# Side-chain replacements in a minibinder against an Acinetobacter minor capsid protein

The target is a minor capsid protein from Acinetobacter.

Target sequence: MDLKQIKPKKGVRKFNAAPILQSRKAEIAYTRELLALVAYTQSEIKKDLMPMLKRYSVGDASAVQVSDRFIDEFIQALAALRNRILLITDTMAIEIARRIVEQNRQSTDQQLANMLLKFTGIDFTALMRSEDLFDAVNDAIHANVQLIKSIPSQHLDKVEQIVLNGIQSGLKSESMVKAIQGIGHSTEKRAKLIARDQTGKLTSKLTEVRQTKLGITHYYWSCSRDERVRDSHLARDGKLYAWTHVHDDGHPGIPIRCRCVAIPYTAHLFDPNAPTPEEIIAMQEAA

Starting binder: MKEIEIILDIDKDGDLTVKDKNGKPLNTAPKSKDLQKLAKHAGVKPEGLSMYFIILARLAPKIKKDKKLQKELKEEFKKNGIKATFKLE

The predicted pose of the binder on its target:
Amino acid sequence: MDLKQIKPKKGVRKFNAAPILQSRKAEIAYTRELLALVAYTQSEIKKDLMPMLKRYSVGDASAVQVSDRFIDEFIQALAALRNRILLITDTMAIEIARRIVEQNRQSTDQQLANMLLKFTGIDFTALMRSEDLFDAVNDAIHANVQLIKSIPSQHLDKVEQIVLNGIQSGLKSESMVKAIQGIGHSTEKRAKLIARDQTGKLTSKLTEVRQTKLGITHYYWSCSRDERVRDSHLARDGKLYAWTHVHDDGHPGIPIRCRCVAIPYTAHLFDPNAPTPEEIIAMQEAA
Amino acid sequence: MKEIEIILDIDKDGDLTVKDKNGKPLNTAPKSKDLQKLAKHAGVKPEGLSMYFIILARLAPKIKKDKKLQKELKEEFKKNGIKATFKLE
Repeated sequence: MDLKQIKPKKGVRKFNAAPILQSRKAEIAYTRELLALVAYTQSEIKKDLMPMLKRYSVGDASAVQVSDRFIDEFIQALAALRNRILLITDTMAIEIARRIVEQNRQSTDQQLANMLLKFTGIDFTALMRSEDLFDAVNDAIHANVQLIKSIPSQHLDKVEQIVLNGIQSGLKSESMVKAIQGIGHSTEKRAKLIARDQTGKLTSKLTEVRQTKLGITHYYWSCSRDERVRDSHLARDGKLYAWTHVHDDGHPGIPIRCRCVAIPYTAHLFDPNAPTPEEIIAMQEAA
Repeated sequence: MKEIEIILDIDKDGDLTVKDKNGKPLNTAPKSKDLQKLAKHAGVKPEGLSMYFIILARLAPKIKKDKKLQKELKEEFKKNGIKATFKLE
């Protein structure tokens, strides 16, 4: 069946309600927390490891013995620093993850309640129970704890790699110091990506759970006309999907850097003449 | 303004029926005379009120078991001039 044979019935609109958007405020707050963790790690590297590198000399007549002893001392200093930073990070990661997940939950629930109020005139807050979100919230906290812990751990792994490889290659200490400063910048970029990506994923998952519990089981995939969008997402644009449908890379907002949105389909809940989601999907698949 | 009374009747199978104060089932379709009258009194769109009842019907087994939720829903209806009473069979 051809898609151009599918016409909306009279009184049915393609887009029934506003989508739930990622919280810019929550993303900025998470970014700030993660960049503070990066800045702390970098400050500790500067305090505990950089003086060792600046005293290191390659030009000594006993360079092999000096290099081996320095490597042993550096590895011990790095291990001590790693243990201190990771111990502090374990406590901070739980607190940060709980805060950012709660901020995103509040934003998603407020947007859904406001959208339903504007569309229907009715306050749905009493039907939006916190226990319906327990699994999604706990999964997000766990995932973000692991991501936050990985930031200083991978930062220190890269510093170790630079120093060990640099010594074996005969690099001057100034070159290794400069490379370590560059790791700070790449770690900041990763932290920003984590904050943005996790905000999108959490918004999408919380939207899925809330809408399905309210009986809003389908959505139109919608991409911004001004957004650079990968071809697979453009192919989905304007099509109806179930929240139970399995996309290769997930629902809108789940894929890395995805800014597509899910527009809820509600017409069939009010209008007996509106097509069912199953009818619309059958028409889409025949085209 | 005078409250309109309704009964939210949830039977043993978990099925919700909206009834007037006399126990007569109300038609909750958006274009029905019953729903139009109730929505006008409540100051809400008929389509929104119909959606609300459909969602309540889907959640009726959960509502039946949750007295806190029953109280919250009654208070929500009261904000719109509706006195809702639960009949739990």

All structures and binding outcomes here are computed predictions, with no experiment behind them.

## L49->D + E76->Y

Binder L49 lies in helix 2 and E76 in helix 3. Their contacts are unknown, because the start, our initial working design, cannot be placed reliably on the target. How does this pair rate as a change to predicted binding?

Result: Harmful, most likely. The variant is not reliably placed either, so contacts offer no explanation.

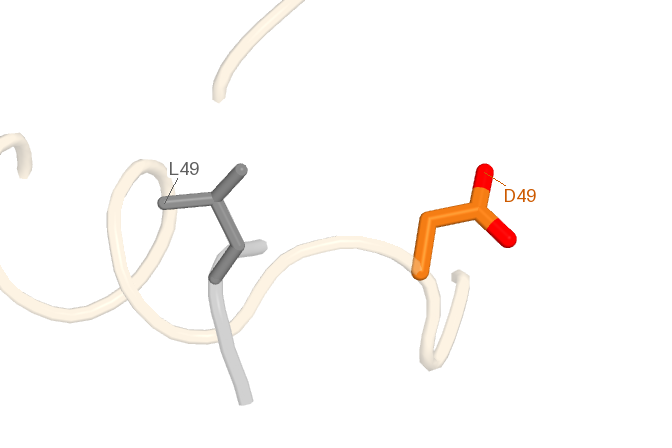
L49->D, with the old binder laid onto the new pose, the old side chain gray and the new one orange; target residues, blue in close-ups, are too distant to draw. The close-ups each come from a single predicted structure, whose polar contacts are dashed; the text goes by what most predictions agree on, which may be fewer bonds.

## Y52->M

A flexible thioether replaces an aromatic ring in binder helix 2. Does it affect how the binder is predicted to bind?

Result: It doesn't appear to. The pose remains uncertain, and the working design keeps Y52.

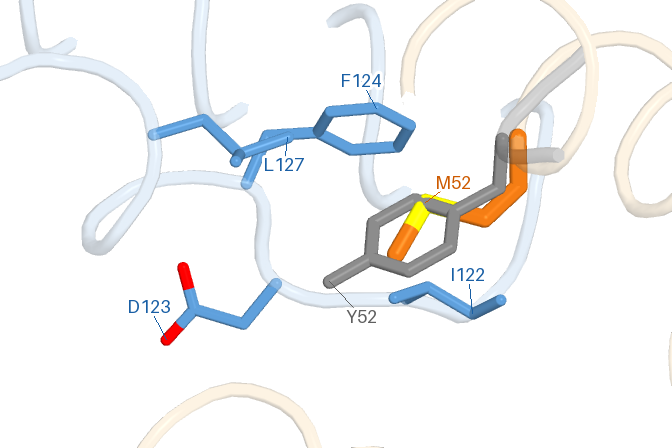
Y52->M with target I122, D123, F124 and L127.

## L73->H + E76->D

In binder helix 3, a leucine becomes polar and an acid shortens. True or false: this boosts predicted affinity?

Result: False; predicted affinity goes down. Neither replacement can be singled out, and there is no dependable pose to consult.

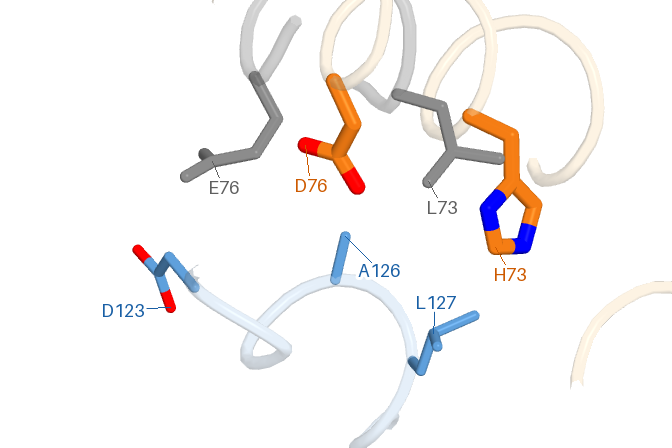
L73->H + E76->D with target D123, A126 and L127.

## G48->A

This replacement adds a methyl group to binder helix 2. How would you characterise its impact on the modelled bound state?

Result: The modelled bound state is destabilised. With both poses uncertain, the cause is unclear.

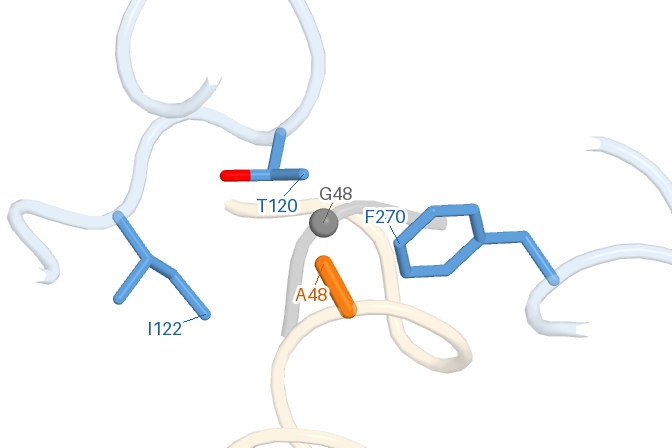
G48->A with target T120, I122 and F270.

## D66->P + E72->K

A binder loop trades an acid for rigid proline, while a charge reverses in helix 3. How do you rate the pair for predicted binding?

Result: Most likely harmful. Again, no trustworthy contacts explain it, and the start remains the working design.

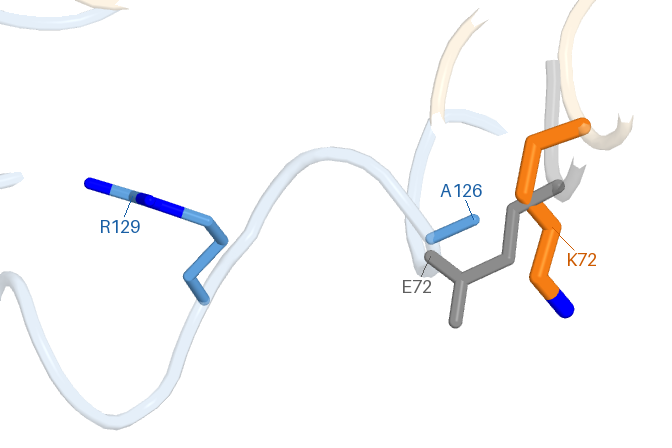
E72->K with target A126 and R129.

## L49->F + I55->L

Two residues of binder helix 2 change shape but stay hydrophobic. Is predicted binding affected?

Result: Apparently not, so neither is carried forward. The variant does have a well-defined pose, in which binder F49 rests against target I122 and binder L55 against target F124, L127 and L214.

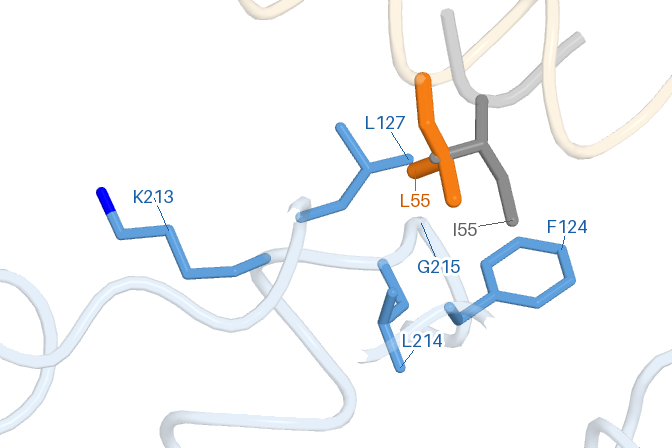
I55->L with target F124, L127, K213, L214 and G215.

## I54->L + L56->I

Two side chains in binder helix 2, neither with known contacts, swap branching patterns. True or false: predicted affinity rises?

Result: True, predicted affinity goes up, and this becomes the working design. Binder I56 meets target L127, while binder L54 has no consistent target partner. The pair may seat the helix better, though their separate contributions are unknown.

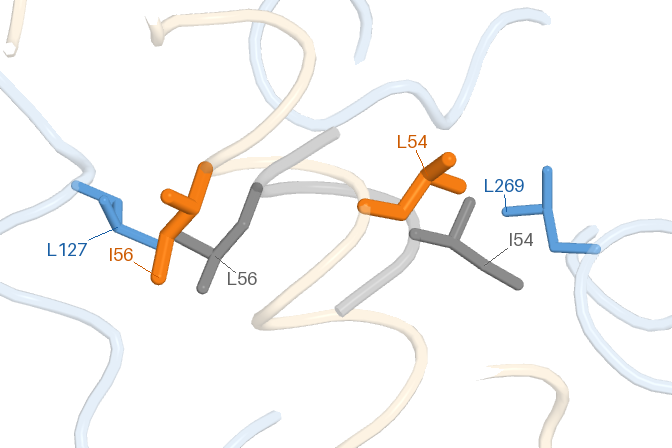
I54->L + L56->I with target L127 and L269.

## D66->Q

Binder loop residue D66 forms a salt bridge with target R129. What does a neutral amide here do to the modelled bound state?

Result: The modelled bound state is strongly destabilised, and the binder is no longer reliably placed. The charge pair probably anchors the loop, which also fits the earlier decline with D66->P + E72->K.

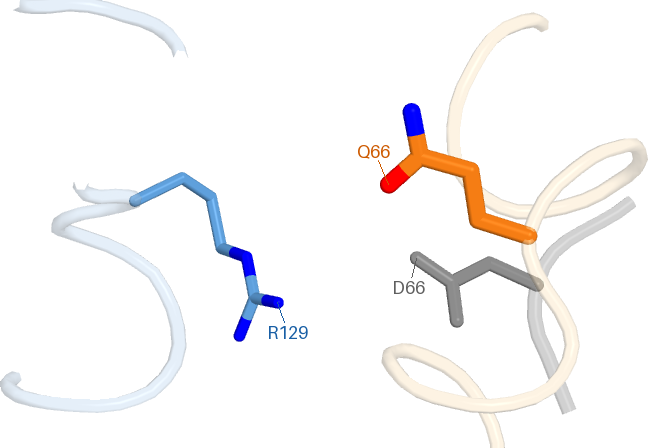
D66->Q with target R129.

## I55->E

I55, in binder helix 2, nestles against target F124, L127 and L214. How does an acid here rate for predicted binding?

Result: Beneficial, most likely, and by a large margin; E55 joins the working design. It still touches target L127 and L214, presumably through its methylene groups. Binder R58 gains a salt bridge to target D132, despite also nearing the positive target K213, and binder L59 reaches target L127. The benefit may come from a helix position that engages these neighbours.

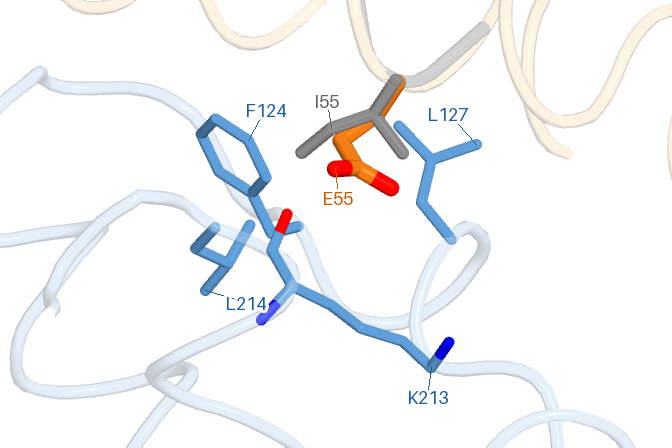
I55->E, with the old binder laid onto the new pose, beside target F124, L127, K213 and L214.

## L73->I + N80->H

In binder helix 3, L73 leans on target L127, and N80 only grazes target G121. Do these replacements affect predicted binding?

Result: They seem to: predicted binding improves, and both enter the working design. Binder I73 keeps the contact with target L127, and binder H80 hydrogen-bonds to the backbone of target G121. Binder E72 and E76 gain contacts with target A126 and I122, respectively. Helix 3 plausibly fits more closely, but the credit cannot be divided.

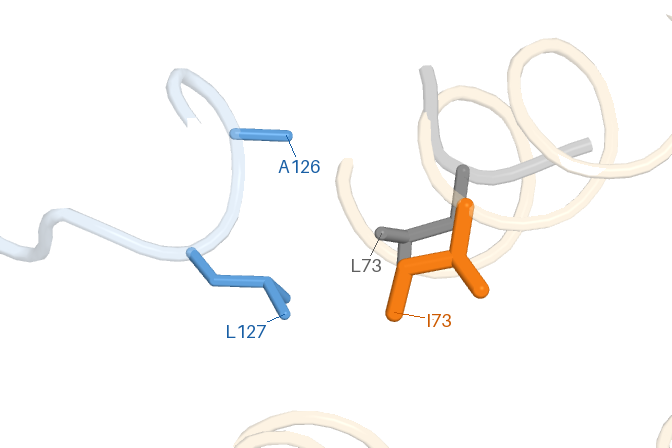
L73->I with target A126 and L127.

## E76->L

Binder E76 lies against target I122 and D123, hydrogen-bonding to the latter's backbone while close to its negative charge. True or false: leucine boosts predicted affinity?

Result: False; predicted affinity falls, so E76 stays. Leucine touches both residues, but the hydrogen bond disappears, as does the one from binder H80 to target G121. These bonds probably outweigh the repulsion between the acids.

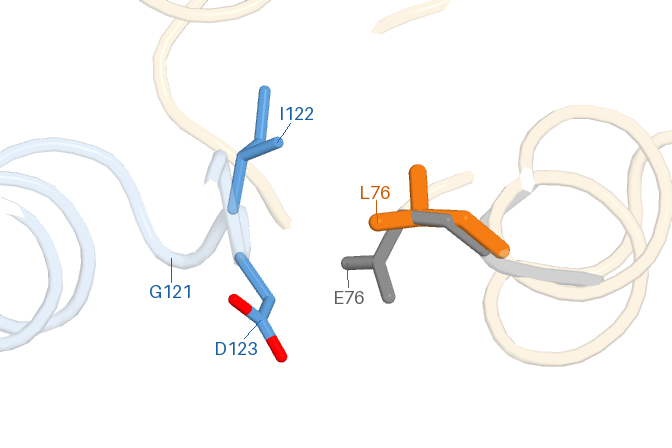
E76->L with target G121, I122 and D123.

## L69->Y + I73->R

In binder helix 3, L69 contacts target A126 and R129, and I73 contacts target L127. How would you characterise the impact of larger, more polar residues on the modelled bound state?

Result: The modelled bound state is greatly destabilised, leaving no dependable pose, and the pair is dropped. Crowding or a partly buried charge could be responsible, though neither replacement is tested alone.

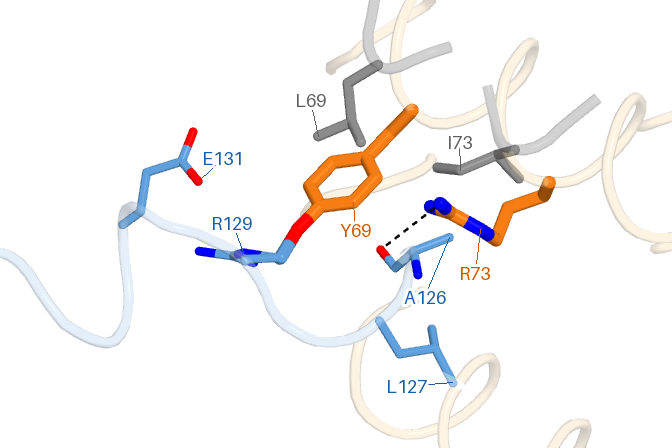
L69->Y + I73->R with target A126, L127, R129 and E131.

## G48->S

Binder G48 lightly brushes target T120, I122, F124 and F270. How does a small polar side chain rate for predicted binding?

Result: Harmful, most likely, so glycine stays. Binder S48 presses on target T120, but binder V44 and L49 lose contact with target G121 and I122, respectively. The backbone hydrogen bond between binder K45 and target T120 also goes. Since alanine also fares worse, there is probably little room for any side chain.

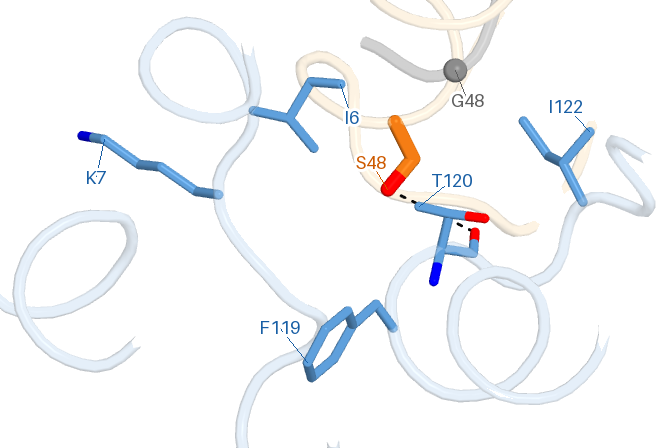
G48->S with target residues including F119, T120 and I122.

## V44->H + G48->H

Binder loop residue V44 sits against target G121 and I122, near the surface that binder G48 skims. Do histidines at both positions affect predicted binding?

Result: They seem to: predicted binding weakens sharply. Binder H44 keeps valine's contacts and hydrogen-bonds to the backbone of target T120, a residue that binder H48 also touches. However, binder K45 and H80 lose their hydrogen bonds, and binder L49 leaves target I122. Bulk at position 48 may wedge the surfaces apart, although H44 could contribute.

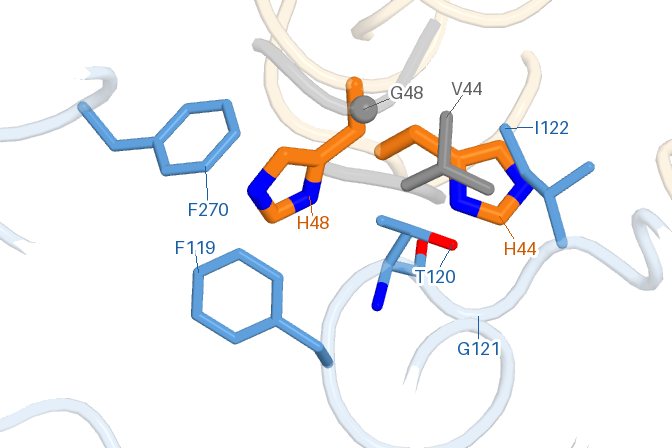
V44->H + G48->H with target F119, T120, G121, I122 and F270.

## The resulting design

The best design carries I54->L + I55->E + L56->I + L73->I + N80->H. It is predicted to bind far better than the start, with a confidently modelled interface.

Final binder: MKEIEIILDIDKDGDLTVKDKNGKPLNTAPKSKDLQKLAKHAGVKPEGLSMYFLEIARLAPKIKKDKKLQKEIKEEFKKHGIKATFKLE

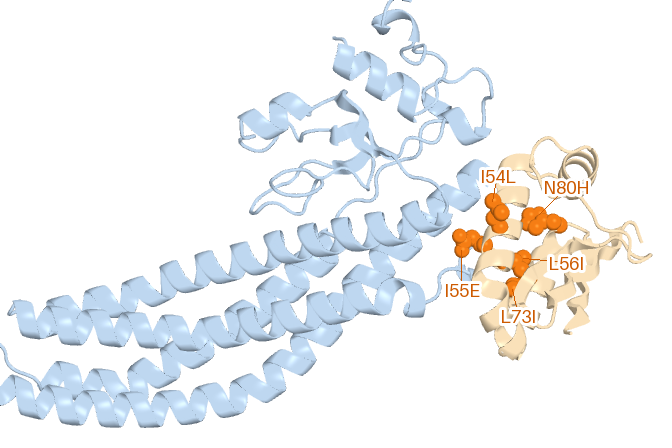
The final complex, with the target pale blue, the binder pale orange and side chains that differ from the start as orange spheres.

## What this target wants

The predictions favor hydrophobic cover for target I122, F124, A126, L127 and L214, supplied by binder L49, M51, Y52, L59, L69 and I73. At binder position 55, however, they prefer glutamate to isoleucine, despite its nonpolar partners.

They also favor complementary charges: binder R58, K62 and D66 pair with target D132, E131 and R129, respectively. The target backbone at T120, G121 and D123 offers hydrogen bonds, taken up by the binder's K45 backbone and its H80 and E76 side chains.

In the binder, the predictions argue against adding a side chain at G48, neutralising D66 or giving up the hydrogen bond of E76. Evidence from paired replacements also discourages bulky or polar residues at 69 and 73.